Designing a helical minibinder against a Bacillaceae phosphoesterase

Target, a phosphoesterase from Bacillaceae (possibly a single domain of it): MEKNLLNSPQPEVNVIDSLFAEMVLDNALLNFRKEKIHEKIDQSLRDRNKSEFLRYTEELKNIS

Starting binder, 82 residues: DSKAKLKRAKRIIKSALQHAKHIQNKINIFVDEVVDAINDDDDDDDKIKRKIRKVINIISIVLKLVGNALQKAIQTAIKILN

Backbone model:
């Protein structure tokens, strides 16, 4: 069960800071993973590796 | 009554600690993934510095927010018991 949308009715101040902390961290992790995949795509283009290019572009699409 | 207030205050503290532990686990995942990337990737020093700087900045923000949430949960529990 997702904490972000199903955590009601709690003290509003406590929920806001905790939800924001989790959102900041979730966004940071997702962005980091996307940056890694972009680097892999760039490398596959430099290496002219079609199979890696297709694999990592699909992976990027799936996490976006 | 005072038993109900104590139960409610305990529930608030327990919930706040469970949320803090959950966020701590996500911090560990984030740190592990960054460390793995530094070890596995052949990054130059500037890329490594940028990755470390981003991690420190994000963790600092997250820890401040978690601390605020815990402090507010404690204050709420104290108010309930008074």
């Amino acid at each position: 069960m997702e904490k972000n949308l199903l955590n009601s009715p709690q003290p509003e101040v406590n929920v806001i800071d905790s939800l924001f902390a989790e959102m900041v961290l979730d966004n940071a992790l997702l962005n980091f993973r996307k940056e890694k995949i972009h680097e892999k795509i760039d490398q596959s283009l430099r290496d002219r590796n079609k199979s890696e290019f297709l694999r990592y572009t699909e992976e990027l699409k799936n996490i976006s | 009554d005072s038993k109900a207030k104590l139960k409610r205050a305990k529930r608030i503290i327990k919930s706040a600690l469970q949320h803090a532990k959950h966020i701590q686990n996500k911090i560990n995942i984030f740190v592990d993934e960054v460390v793995d990337a530094i070890n596995d990737d052949d990054d130059d020093d500037d890329k490594i510095k940028r990755k470390i700087r981003k991690v420190i900045n994000i963790i600092s923000i997250v820890l401040k927010l978690v601390g605020n949430a815990l402090q507010k949960a404690i204050q709420t529990a104290i108010k309930i018991l008074n």

The site is a largely helical stretch of the target. Its middle is hydrophobic, with Phe20, Ala21, Val24, Leu25, Ala28, Leu29 and Phe32. Asn14, Asp17 and Ser18 offer polar groups at one end, and Arg33, Glu35 and Glu39 offer charges at the other. The binder lays two helices along it. All structures and binding effects here are model predictions, and experiments might show otherwise.

1. Relative to the starting design, would A69S be expected to raise or lower binding? Result: Raise it, most likely. On the binder's second helix, Ala69 simply rests against the target's Ser18. Serine keeps that contact and adds a hydrogen bond to the backbone of the target's Asn14. The hydroxyl probably helps by finding a polar partner while adding little bulk. This design becomes the running best.

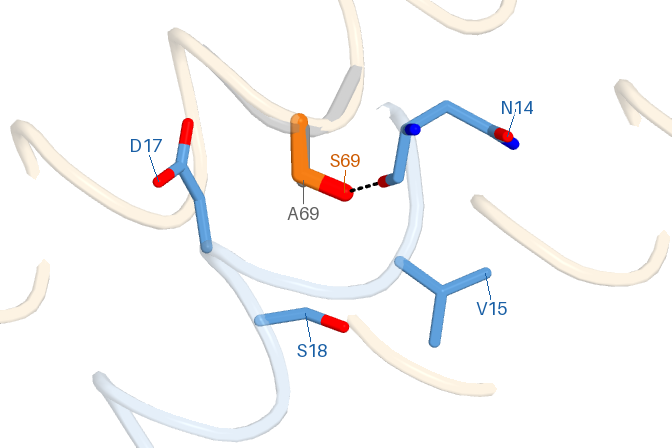
A69S near the target's Asn14, Asp17 and Ser18, with the old side chain gray, the new one orange and target residues blue. Here and below, any dashes link polar atoms that lie close in one sampled model; the text goes by what most predictions agree on, which may be fewer bonds.

2. True or false: H19L+I29A+S69D would cost the binder some of its binding. Result: False; predicted binding is retained. On the first helix, Leu19 meets the target's Val15 and Ser18, where histidine only grazed Ser18, and Ala29 gives up marginal contacts. Asp69 trades the Asn14 bond for hydrogen bonds to the target's Asp17 and Ser18, but brings its negative charge close to Asp17. Gains and penalties may cancel. The running best stands.

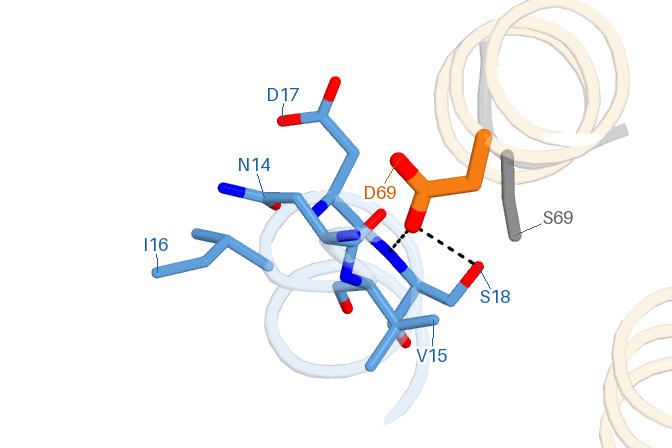
S69D beside the target's Val15, Asp17 and Ser18.

3. Is F30Y+K51W favourable or unfavourable for binding? Result: Favourable, by prediction. Tyr30, on the first helix, keeps phenylalanine's contacts with the target's Leu25, Ala28 and Leu29, though not Phe32. On the second helix, Lys51 hardly reached the target, whereas Trp51 lies against its Phe32, Glu35 and Lys36 and hydrogen-bonds to Glu35. An indole offers both a broad nonpolar face and an NH donor, which plausibly explains the gain, though neither mutation is tested alone. Both carry forward.

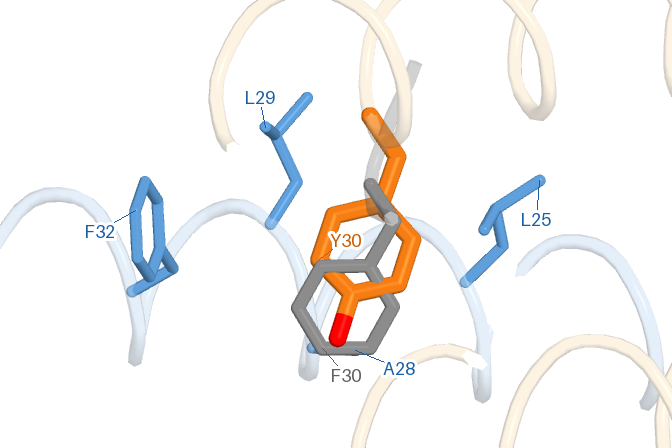
F30Y among the target's Leu25, Ala28, Leu29 and Phe32.

4. Does R50K+V66K make the binder–target association less stable? Result: Yes, it is predicted to become far less stable. Both positions lie on the second helix. Lys50 preserves arginine's salt bridge to the target's Glu35, although the binder's Trp51 loses its hydrogen bond there. Val66 brushed the target's Ala21, and Lys66 finds no lasting partner. A charge near this hydrophobic patch may be costly, but the contacts do not explain so large a drop. The pair is discarded.

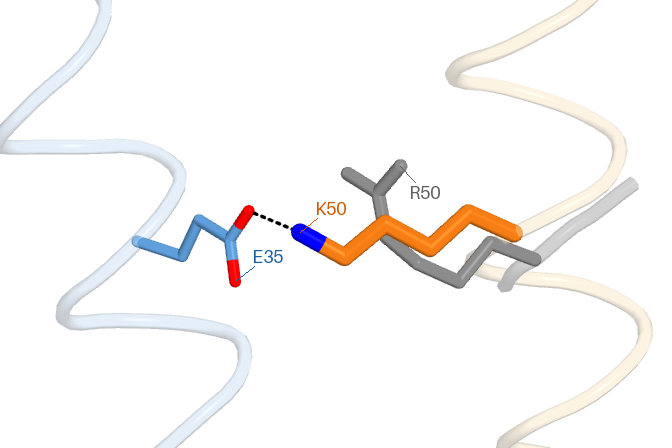
R50K with the target's Glu35.

5. Does I58M+S69T reduce the binder's affinity for the target? Result: Yes, it reduces the predicted affinity. Ile58, midway along the second helix, sits against the target's Val24 and Ala28; methionine touches Leu25 instead. Thr69 hydrogen-bonds to the backbone of the target's Ser18 rather than Asn14. Either the altered packing or threonine's extra methyl could spoil the fit, so the blame cannot be assigned. Neither mutation is kept.

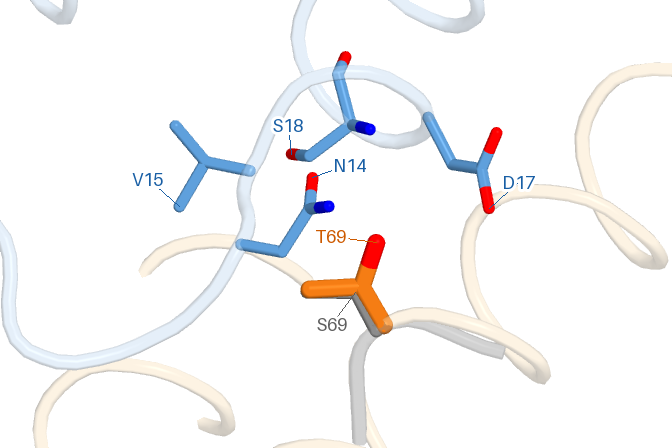
S69T near the target's Asn14, Asp17 and Ser18.

6. Where does the D1S+D42S variant stand relative to the running best in binding the target? Result: Level with it, as modelled. Position 1 is the binder's amino terminus, and position 42 lies in the acidic loop between its helices. Neither holds on to the target as aspartate or as serine, so removing these charges appears to matter little here. The running best is unchanged.

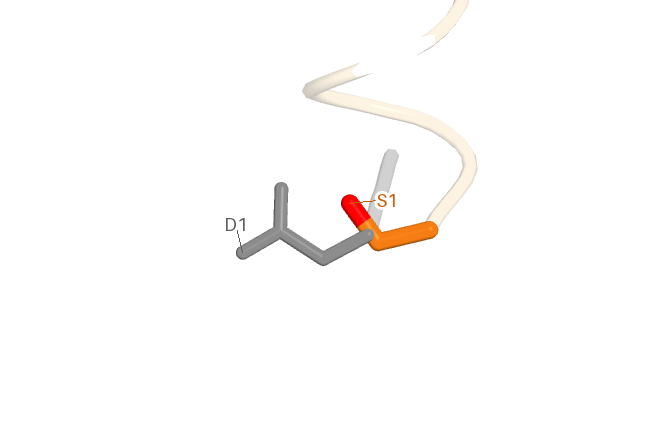
D1S, with no target residue close enough to be drawn.

7. Would I27V+E33N be expected to raise or lower binding? Result: Lower it sharply, most likely. Both mutations are on the first helix. Val27 still touches the target's Leu25, but with less nonpolar surface than isoleucine offers. Glu33 formed a salt bridge with the target's Arg33; neutral Asn33 makes a hydrogen bond instead, keeping contact with Leu29 and adding Phe32. Losing the charge pair and thinning the packing may both contribute. The variant is set aside.

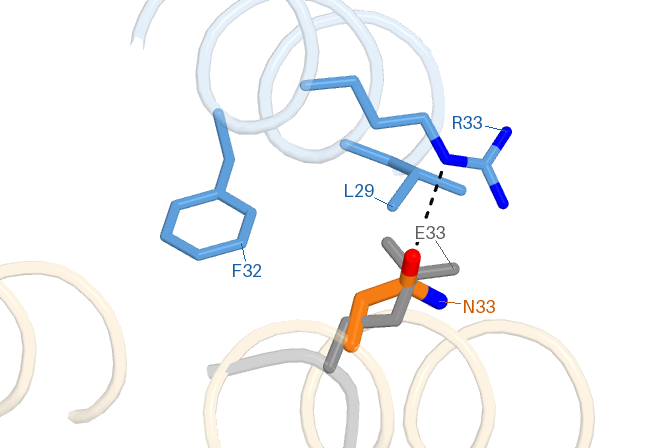
E33N facing the target's Leu29, Phe32 and Arg33.

8. True or false: E33D would cost the binder some of its binding. Result: True, binding is predicted to fall. Asp33 keeps the salt bridge to the target's Arg33 and the contact with Leu29, and even adds Phe32, so the contacts alone do not account for the loss. Aspartate is a methylene shorter than glutamate and less suited to helices, so reach or helix stability may matter alongside charge. Glu33 stays.

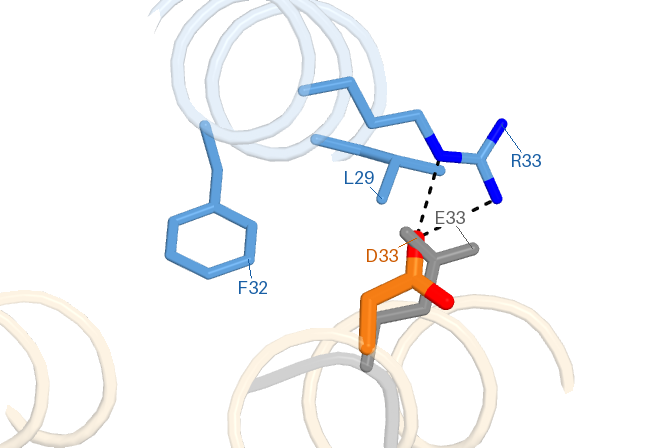
E33D with the target's Leu29, Phe32 and Arg33.

9. Is S15N favourable or unfavourable for binding? Result: Neither; it looks neutral in the prediction. On the first helix, neither Ser15 nor Asn15 engages the target, so one small polar group replaces another outside the interface. The binder's Glu33 slips off the target's Leu29 at no evident cost. The running best keeps serine.

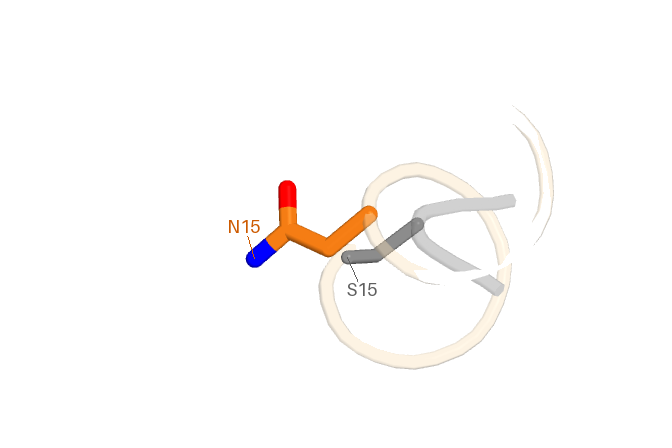
S15N, with no target residue near enough to show.

10. Does E33I+K47Q+S69A make the association less stable? Result: Yes, the modelled association weakens. Ile33 touches the target's Leu29 and Phe32 but cannot pair with Arg33. Gln47, early in the second helix, turns a salt bridge with the target's Glu39 into a hydrogen bond. Ala69 forfeits the bond to the target's Asn14 backbone. Each mutation removes or weakens a polar interaction, and the loss agrees with steps 1 and 8, though the shares are unknown. None is adopted.

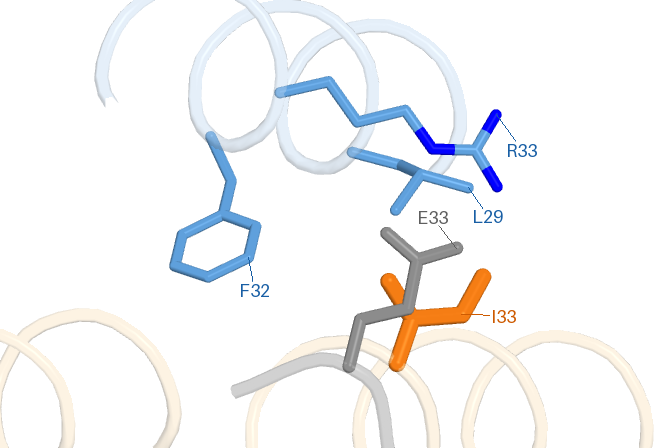
E33I beside the target's Leu29, Phe32 and Arg33.

11. Does R8E+D42S+D43F reduce the binder's affinity? Result: No, it raises the predicted affinity. Position 8, on the first helix, stays off the target. The loop, however, now engages where Asp42 and Asp43 did not. Ser42 hydrogen-bonds to the target's Lys40 and, through the backbone, to Gln43, while Phe43 lies against its Lys36, Glu39 and Lys40. The binder's Asp40 also pairs with Lys40, and its Asp41 no longer crowds the like-charged Glu39, although its Arg50 loses the bridge to Glu35.

A phenyl ring can cover the aliphatic stems of these long charged side chains. Since D42S gave no gain in step 6, Phe43 is a plausible driver, but it is not isolated. All three mutations enter the running best.

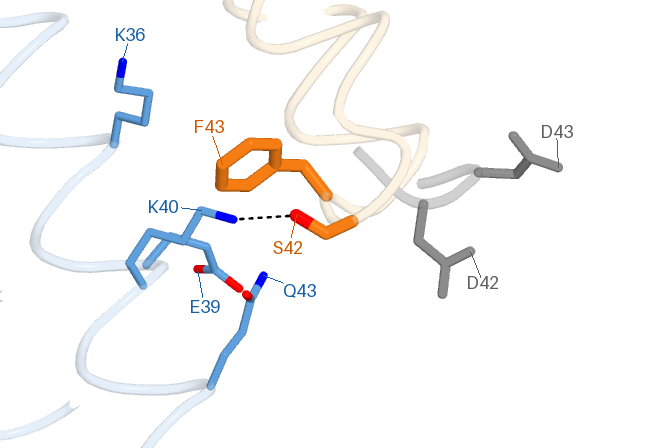
D43F and D42S with the target's Lys36, Glu39, Lys40 and Gln43, the old binder laid onto the new pose.

12. Where does S15N stand relative to this new running best? Result: Level with it in predicted binding. Ser15 has no regular partner, and Asn15 only skims the target's Val15. So faint a touch between an amide and a nonpolar side chain probably offers little. Serine remains.

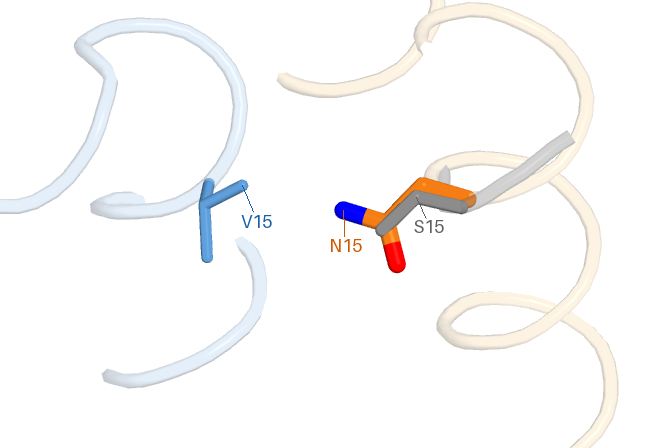
S15N near the target's Val15.

13. Would T76S be expected to raise or lower binding? Result: Neither; binding would likely be unchanged. Thr76, late in the second helix, just brushes the target's Asn14, and the smaller serine loses that contact. The methyl group seems dispensable at this edge of the interface. The mutation is not carried forward.

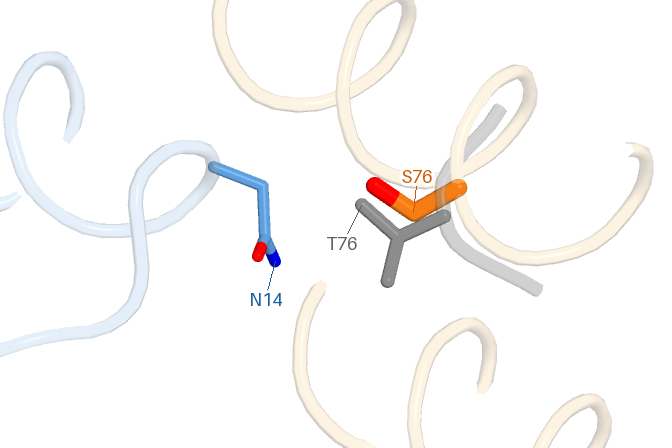
T76S near the target's Asn14.

14. True or false: I58T would cost the binder some of its binding. Result: False; computed binding holds. Thr58 keeps the target's Ala28 and exchanges Val24 for Leu25, while the binder's Val62 picks up both Val24 and Leu25. Threonine is branched like isoleucine, and its neighbour may make up for the smaller size. Met58 also left Val24 in step 5, so losing that contact need not explain the drop there. Ile58 stays.

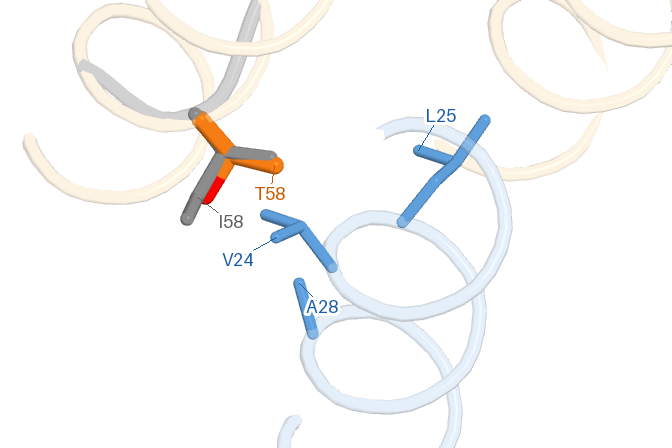
I58T against the target's Val24, Leu25 and Ala28.

15. Is I23V+V55M+T76S favourable or unfavourable for binding? Result: Neither; the prediction is about the same. On the first helix, Ile23 touches the target's Ser18, whereas Val23 touches Glu22. Position 55, on the second helix, stays clear of the target with either side chain, and Ser76 grazes its Asn14 much as threonine does. These look like minor rearrangements, and the running best stands.

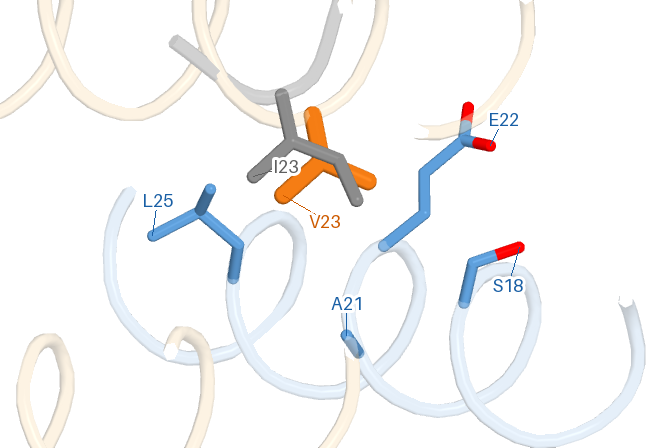
I23V near the target's Ser18, Ala21, Glu22 and Leu25.

16. Does D32S+K49R make the association less stable? Result: No, predicted stability is about the same. Position 32 on the first helix and position 49 on the second make no sustained contact with the target, before or after. The binder's His19 loses a hydrogen bond to the target's Ser18, and its Lys47 a salt bridge to Glu35, which suggests that neither link is essential. The pair is not retained.

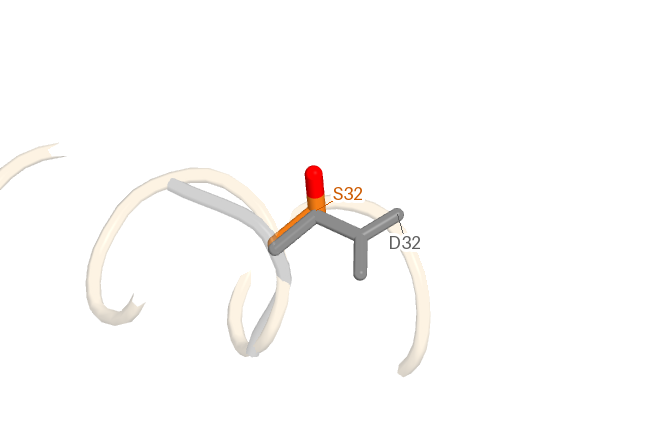
D32S, with no target residue within drawing range.

17. Does D1S+I23V reduce the binder's affinity? Result: No, it leaves the predicted affinity about where it is. The terminus again stays away from the target. Val23 keeps isoleucine's contact with the target's Ser18 and adds Ala21, while the binder's Tyr30 lets go of Leu25. As in step 15, the smaller branched side chain seems to serve equally well. The running best is unchanged.

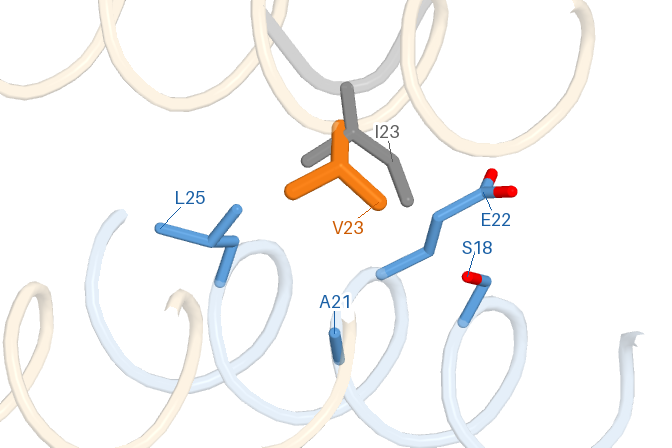
I23V with the target's Ser18, Ala21, Glu22 and Leu25.

The overall best is the design from step 11, carrying R8E+F30Y+D42S+D43F+K51W+A69S. It is predicted to bind far better than the start, and its interface is modelled with confidence.

Final binder: DSKAKLKEAKRIIKSALQHAKHIQNKINIYVDEVVDAINDDSFDDDKIKRWIRKVINIISIVLKLVGNSLQKAIQTAIKILN

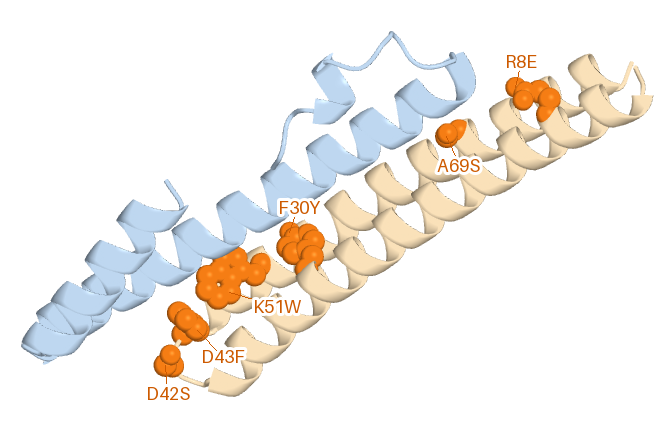
The whole final complex, with the target pale blue, the binder pale orange and side chains that differ from the start as orange spheres.

What, then, does this target want? Along its hydrophobic middle, from Phe20 to Phe32, the predictions favour nonpolar and aromatic cover, supplied by the binder's Ile27, Tyr30, Val34, Ala37, Ile58 and Leu65. Position 58 also accepts threonine, and position 23 valine. Toward the target's Glu35, Lys36, Glu39 and Lys40, they favour designs with large rings, Trp51 and Phe43, although each arrived with other mutations.

Among polar contacts, the clearest predicted preferences are serine at binder position 69, bonding to the target's Asn14 backbone, and glutamate at 33, pairing with the target's Arg33. The binder's Lys26 meets the target's Glu22 and Asp26, and its Lys72 meets Asp17; these positive charges suit their partners but are never varied.

The predictions argue against shortening Glu33, and every variant that removes its charge also fares worse. R50K+V66K and I58M+S69T are likewise combinations to avoid, while the substitutions tried at binder positions 1, 15, 32, 49, 55 and 76 appear to offer little either way.